# Side-chain changes in a minibinder against a DUF1819 family protein

Target, a DUF1819 family protein from Bacteroidota: MHKTIYNPDFKVLKEDRSFGYQKELTEKLDNLREDFDQNTLNEIVLWKVNRYALFSNEAMALINSIGPSETKLNKDKISVILFKLLKTKGVQLPMASTILRFKNPILFQIIDQRVFRIIYPNETLKLNSYPSEKNIKFQVDLYLKYLEDLKDACKRLEIPFEKSDRILFMADRRINKEISLNNY

Starting minibinder, 63 residues: MTLREPLYEFLKAIRGLEPKIQQKLFIKFKREYKKEYGYTDEDEEEEQYFQNNKDYEKEILKQ

Predicted starting complex, target first:
Amino acid sequence: MHKTIYNPDFKVLKEDRSFGYQKELTEKLDNLREDFDQNTLNEIVLWKVNRYALFSNEAMALINSIGPSETKLNKDKISVILFKLLKTKGVQLPMASTILRFKNPILFQIIDQRVFRIIYPNETLKLNSYPSEKNIKFQVDLYLKYLEDLKDACKRLEIPFEKSDRILFMADRRINKEISLNNY
Amino acid sequence: MTLREPLYEFLKAIRGLEPKIQQKLFIKFKREYKKEYGYTDEDEEEEQYFQNNKDYEKEILKQ
């Protein structure tokens, strides 16, 4: 079984705070404050997975309706944006959350297999890739719950929410390095 | 050894083209690069869409 932040001996270490994944592209995307265009979105897609996706003008407008420094956004608006992203061919919840996270890390953090398993004991992230309304609704609800549980985890661990996906990604790699990720 | 570095350099080289053309070229380049240097689907294990990429890219190349 994988270890989590709730194991008695778990601590966030200094090395967990040193995220160095794709340094050049990460720095570029972290510093971007302009609206995302097709080129930017596909740099984000490549950052997360080796793919090129096509985003509609409506999807881009919804992403760009998020203010990069906004501190509050209602759940209904988040749900509309996620629904559009999850209907985009080749885009699943981890990719959608990556786009949102680069757009605004105050509101959004990445959900992926590593961050999910380190905060949820005895659970692994399992997603149905079929783009039905039911499967998309499940993923939206899962992500909104994940964001709340992540905030609680950040309070427990005394780490900043806006860096938590990267800190916990690195922590999972450290404590669970012998436990591979699941293939879909 | 990851595919992301050569893919990112390729993406930068083609970004002036129409997005649909970029997509087809990206997929073709990735497939050719993997064949040339011996990469497999296993090298993409950490990717969320690993098994979906085969069907996704196949459909795009048919267009």

The site centered on the target's helical Leu46 and the following loop, where Asn50, Arg51 and Tyr52 offered both polar groups and surfaces to cover. The binder's first helix lay against the target's Leu25, Glu43 and Leu46, its second helix met the loop, and its later residues reached the target's Lys89, Gly90 and Pro94.

All structures and binding effects described here came from computation, not experiment. Each mutant was built from and compared with the current lead, initially the starting design.

## Leu3Val + Tyr8Gln + Lys20Arg

Predicted affinity decreased sharply, and the changes were dropped. In the binder's first helix, Tyr8 had rested against the target's Leu25, Glu43 and Leu46, whereas binder Leu3 and Lys20 had only grazed the surface. The mutant could not be placed reliably, but removing an aromatic ring from a leucine patch seemed the likeliest cause.

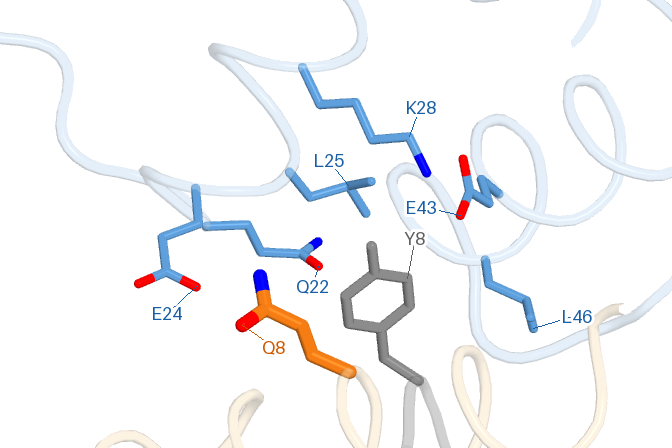
Tyr8Gln near target Leu25, Glu43 and Leu46, with the old side chain gray, the new one orange and target residues blue. These views use one predicted model apiece and draw its polar contacts as dashes; the text counts only contacts that most of the models share.

## Lys12Gly + Lys30Arg

This mutant underperformed badly in silico. Arg30, in the binder's second helix, kept the lysine's hydrogen bond to the backbone of target Asn50 but brought its positive charge close to target Arg51, and the binder shifted. Binder position 12 had no lasting contact either way, although glycine may have loosened the first helix.

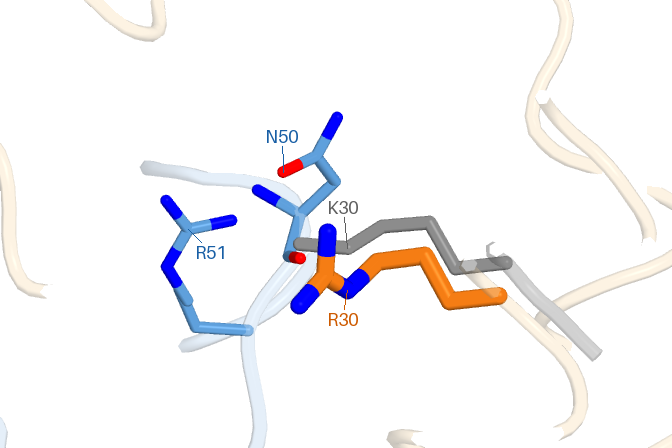
Lys30Arg beside target Asn50 and Arg51.

## Arg4Lys + Gln48Pro + Asn52Glu

Predicted affinity increased, and this mutant became the current lead. Binder Lys4 lost the arginine's hydrogen bonds to target Tyr21 and Lys48, kept the one to the target's Leu46 backbone and added one to target Asn50.

In the binder's loop, Gln48 had touched target Pro94; proline instead met target Tyr184 and formed a backbone hydrogen bond to target Arg51. Binder Glu52, replacing a barely engaged asparagine, bonded to target Gln92 and Ser129. Proline may have helped by stiffening the loop, but no change could be credited alone.

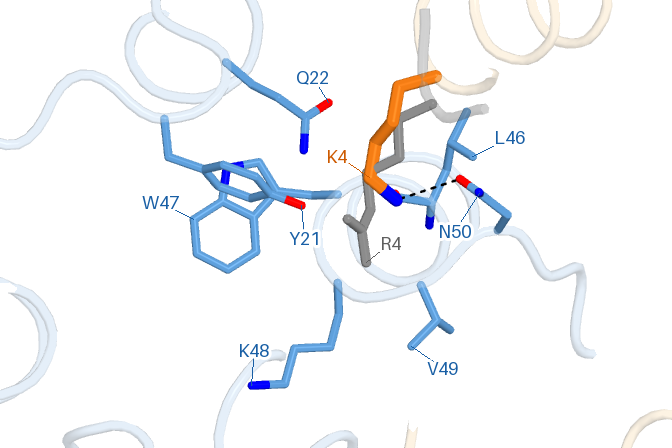
Arg4Lys among target Tyr21, Gln22, Leu46, Lys48 and Asn50.

## Gly38Asn + Tyr49Gly

The pair outperformed the current lead in silico and was carried forward. Binder position 38 stayed off the interface. Binder Tyr49 had lain against target Gln92, Ser129 and Tyr184, and glycine gave up most of that contact. Meanwhile, binder Glu44 settled against target Val49 and Asn50, and binder Glu45 bonded to target Asn183 through its side chain instead of its backbone. A smaller, more flexible loop residue perhaps let the neighboring third helix sit better.

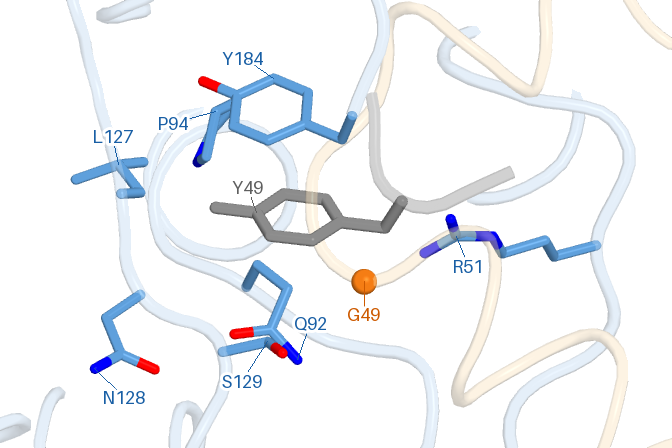
Tyr49Gly near target Arg51, Gln92, Ser129 and Tyr184.

## Pro19Asp + Gln22Asn

A large decrease in predicted affinity followed, with no dependable model of the complex. In the binder's second helix, Pro19 had touched target Gln38, and Gln22 had hydrogen-bonded to target Asn39, Asn42 and Tyr52. Asparagine, with the same amide on a shorter arm, may not have reached these partners, while aspartate replaced a rigid nonpolar ring with a charge.

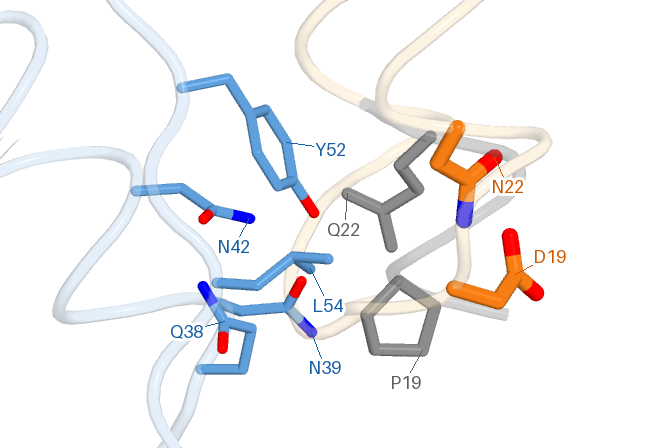
Gln22Asn and Pro19Asp laid onto the earlier design's pose, near target Gln38, Asn39, Asn42 and Tyr52.

## Tyr8Lys + Glu47Trp

In silico, this mutant fell far short of the current lead and had no trustworthy placement. The binder again lost the Tyr8 ring that covered target Leu25 and Leu46. Its loop also lost Glu47, whose salt bridge to target Lys48 a bulky, neutral tryptophan could not reproduce. Either loss might have sufficed.

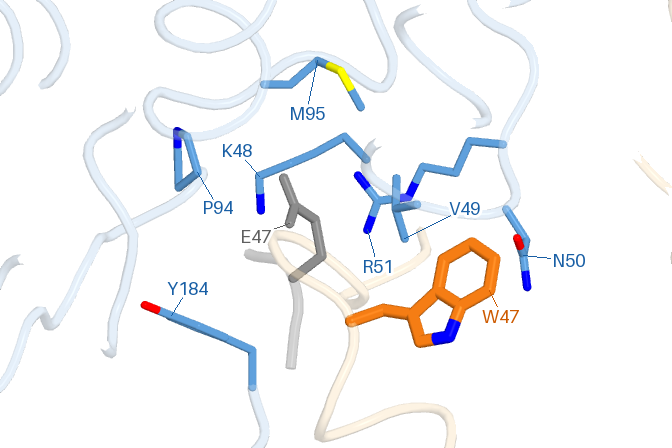
Glu47Trp laid onto the earlier design's pose, near target Lys48, Val49 and Arg51.

## Phe50Glu + Tyr56Asp

These changes in the binder's fourth helix greatly decreased predicted affinity. Position 50 remained marginal to the interface, and binder Asp56 touched target Lys89 as the tyrosine had. However, the binder moved, separating its Glu45 from target Asn183 and bringing its Lys30 near the like-charged target Arg51. Binder Glu57 gained a salt bridge to that arginine, evidently too little to compensate. The aromatic rings may have supported the binder's own shape.

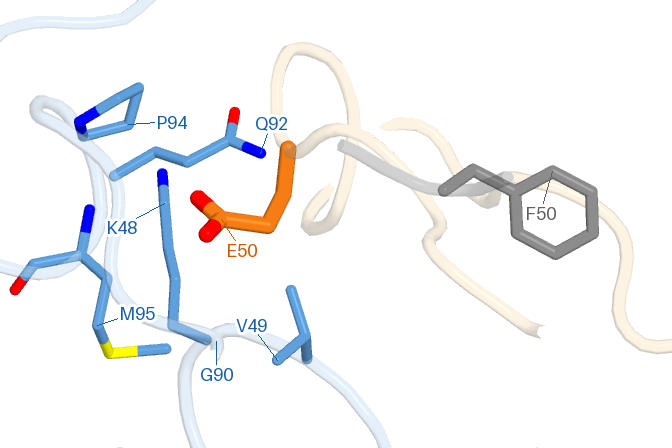
Phe50Glu, with the old binder laid onto the new pose, near target Lys48, Gln92 and Pro94.

## Glu45Met + Glu46Lys

Here predicted affinity increased, making this mutant the current lead. Both changes lay in the binder's third helix, facing the target's C-terminal residues. Binder Met45 lost the glutamate's hydrogen bond to target Asn183 but still lay against it and retained a backbone pairing with target Tyr184.

Binder Lys46 preserved the contacts with target Gln113 and Leu181 and added hydrogen bonds to target Asn183 and the Leu181 backbone. Unlike glutamate, lysine can donate to a backbone carbonyl, which plausibly contributed. Binder Glu44 also gained a backbone bond to target Arg51.

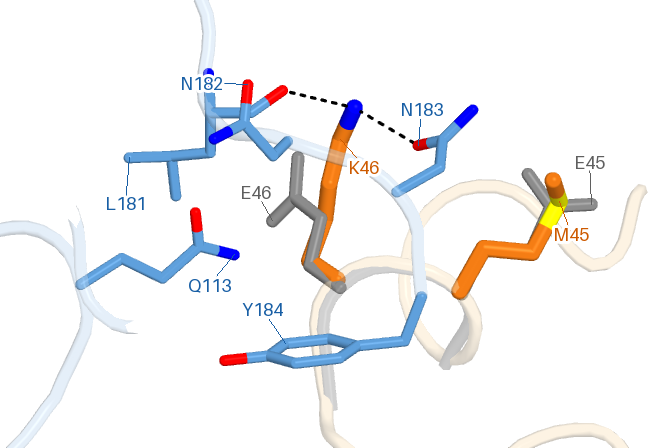
Glu46Lys and Glu45Met beside target Gln113, Leu181, Asn183 and Tyr184.

## Leu3Gln + Gln22Lys + Lys30Leu

The mutant underperformed by a wide margin in silico. Binder Lys22 only brushed target Tyr52, abandoning the glutamine's hydrogen bonds. Binder Leu30 touched target Asn50 but could not bond to its backbone, and Gln3 lost the leucine's faint contact. Stripping polar anchors from the second helix probably outweighed new bonds made by binder Tyr8.

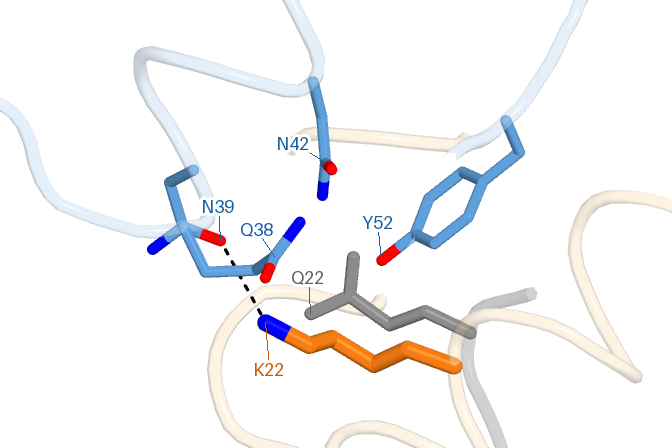
Gln22Lys near target Asn39, Asn42 and Tyr52.

## Lys4Met + Gln22Glu + Tyr56Glu

Predicted affinity decreased steeply. Binder Met4 touched target Gln22 and Leu46 but, lacking an amino group, lost the bonds to target Leu46 and Asn50. Binder Glu22 held target Asn42 and Tyr52 but released Asn39. Although binder Glu56 gained a bond to the target's Gly90 backbone, the binder was displaced, and its Leu11 left target Leu46.

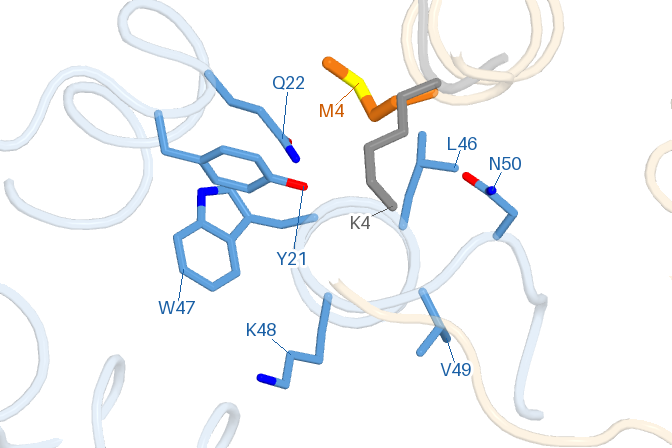
Lys4Met among target Tyr21, Gln22, Leu46 and Asn50.

## Leu11Tyr + Lys30Asn + Phe50Met

This combination performed far below the current lead in silico and yielded no reliable complex. Binder Leu11 had fitted among target Asn42, Leu46 and Tyr52, a space possibly too tight for tyrosine. Binder Asn30 may have been too short to reach the target's Asn50 backbone, while Met50 replaced a ring that had scarcely met the target.

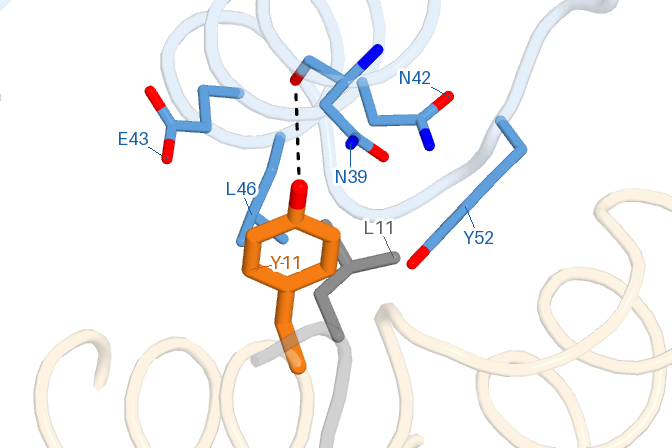
Leu11Tyr among target Asn42, Leu46 and Tyr52.

## Met45Ile + Pro48Asn

The result was a large decrease in predicted affinity. Binder Pro48 had by now nestled among target Gln92, Pro94, Leu127 and Tyr184; asparagine touched only target Val49 and lost the backbone bond to target Arg51. Binder Ile45 stayed against target Asn183 but no longer paired with Tyr184. The whole binder shifted, suggesting that the proline's fit, the backbone pairing or both had positioned it.

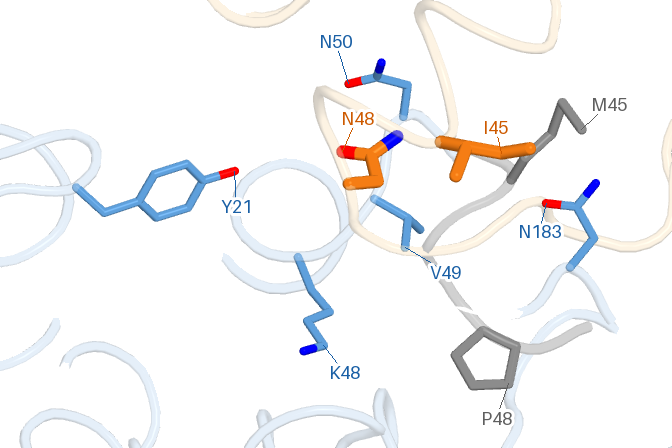
Pro48Asn and Met45Ile, with the old binder laid onto the new pose, near target Val49, Asn50 and Asn183.

## Gln22Glu + Lys46His

This pair underperformed in silico. Binder Glu22 kept its bond to target Tyr52 but lost those to Asn39 and Asn42, perhaps because a carboxylate cannot donate hydrogen bonds as an amide does. Binder His46 still bonded to target Gln113 and Asn183 but missed the Leu181 backbone, which the longer lysine had reached.

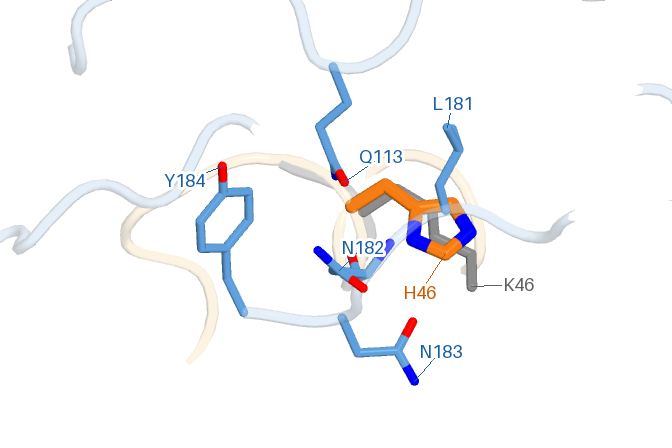
Lys46His beside target Gln113, Leu181 and Asn183.

## Glu47Ala + Pro48Lys + Asn53Tyr

Predicted affinity decreased greatly. The binder shifted, and none of the new residues held a stable contact. Gone were binder Glu47's salt bridge to target Lys48, the proline's snug fit and binder Asn53's contact with target Arg51. A lysine may also have been unwelcome near these positively charged target residues.

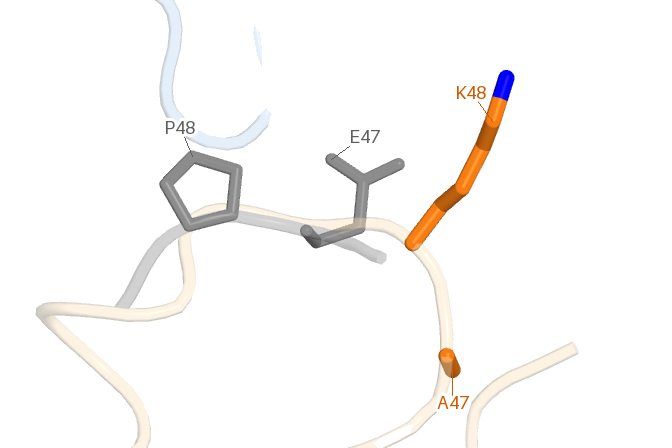
Pro48Lys and Glu47Ala, with the old binder laid onto the new pose and no target residue close enough to draw.

## Glu47Phe + Gly49Thr

These loop changes left the mutant far behind the current lead in silico, without a credible bound arrangement. Like tryptophan earlier, phenylalanine at binder position 47 could not form the salt bridge to target Lys48. Binder Gly49 had made little contact, but a branched threonine may have restricted the loop's shape.

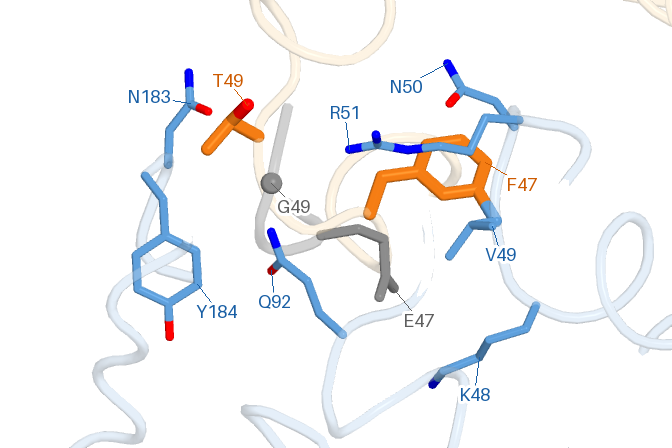
Glu47Phe and Gly49Thr near target Lys48, Val49, Arg51 and Tyr184.

## Gln22Glu + Pro48Gly + Asn53Asp

Again, predicted affinity decreased sharply. Binder Gly48, with neither the proline's ring nor its rigidity, lost steady contact with the target, and binder Glu22 retained only target Tyr52. Binder Asp53 gained a backbone bond to target Arg51, but the binder moved, and its Leu11 parted from target Asn42 and Leu46.

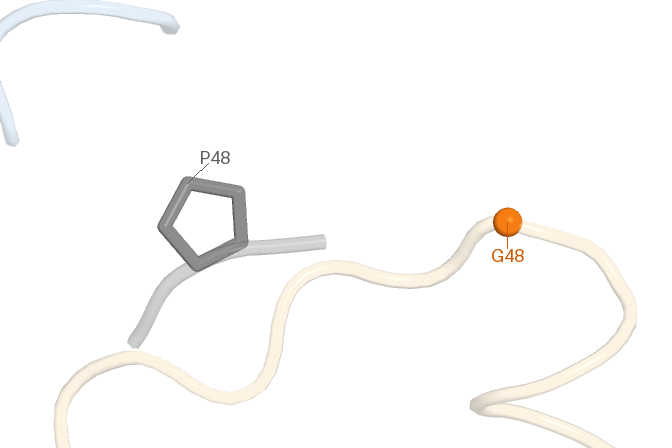
Pro48Gly, with the old binder laid onto the new pose and no target residue close enough to draw.

## Leu7Ile + Lys46Tyr

The mutant underperformed the current lead in silico. Binder Ile7 touched target Leu46 and Asn50 just as leucine had. Binder Tyr46 spread across target Leu181, Asn182 and Asn183 but lost the lysine's side-chain hydrogen bonds, and binder Glu44 lost its bond to target Arg51. Broader contact apparently did not make up for those polar interactions.

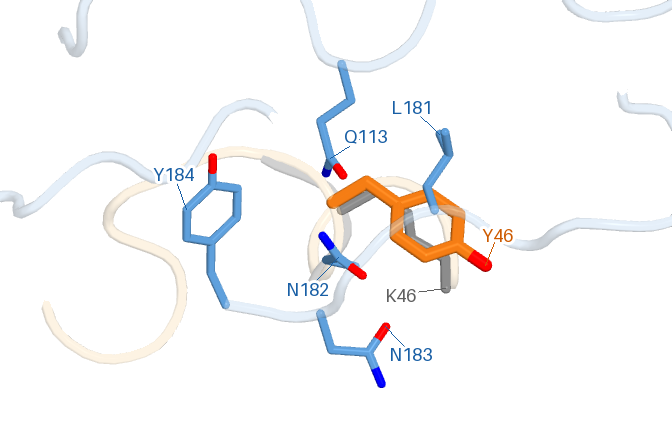
Lys46Tyr beside target Gln113, Leu181, Asn182 and Asn183.

## The final design

The best design carried Arg4Lys + Gly38Asn + Glu45Met + Glu46Lys + Gln48Pro + Tyr49Gly + Asn52Glu. It far outperformed the starting design in silico, and its interface was predicted with confidence.

Final sequence: MTLKEPLYEFLKAIRGLEPKIQQKLFIKFKREYKKEYNYTDEDEMKEPGFQENKDYEKEILKQ

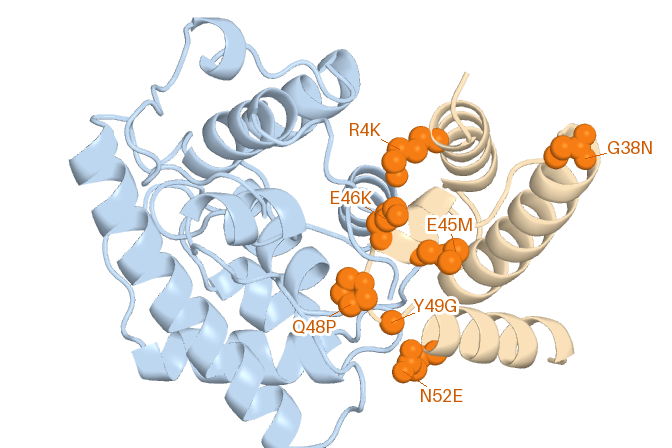
The final complex, with the target pale blue, the binder pale orange and side chains differing from the start shown as orange spheres.

## What the predictions favored

Because changes always came in groups, each positional preference remained an inference. Around the target's Leu46 and Tyr52, the predictions favored nonpolar cover from binder Leu7, Tyr8, Leu11 and Phe26, the last of which was never varied. Polar anchors bordered this patch: binder Lys4 and Lys30 donated hydrogen bonds around target Asn50, and the long, neutral amide of binder Gln22 linked target Asn39, Asn42 and Tyr52.

Toward the target's C terminus, they favored a binder residue 45, here methionine, that preserved backbone pairing with target Tyr184, and a lysine at 46 that reached the target's Leu181 backbone. The preferred binder loop had an acidic residue at 47 for target Lys48, proline at 48 against target Pro94, Leu127 and Tyr184, and glycine at 49.

The binder features to avoid, according to the predictions, were polar replacements for Tyr8, extra bulk at 11, a shorter or charged residue at 22, rings at 46 or 47, loss of Pro48, acids in place of Phe50 and Tyr56, and positive charge pressed close to the target's Arg51.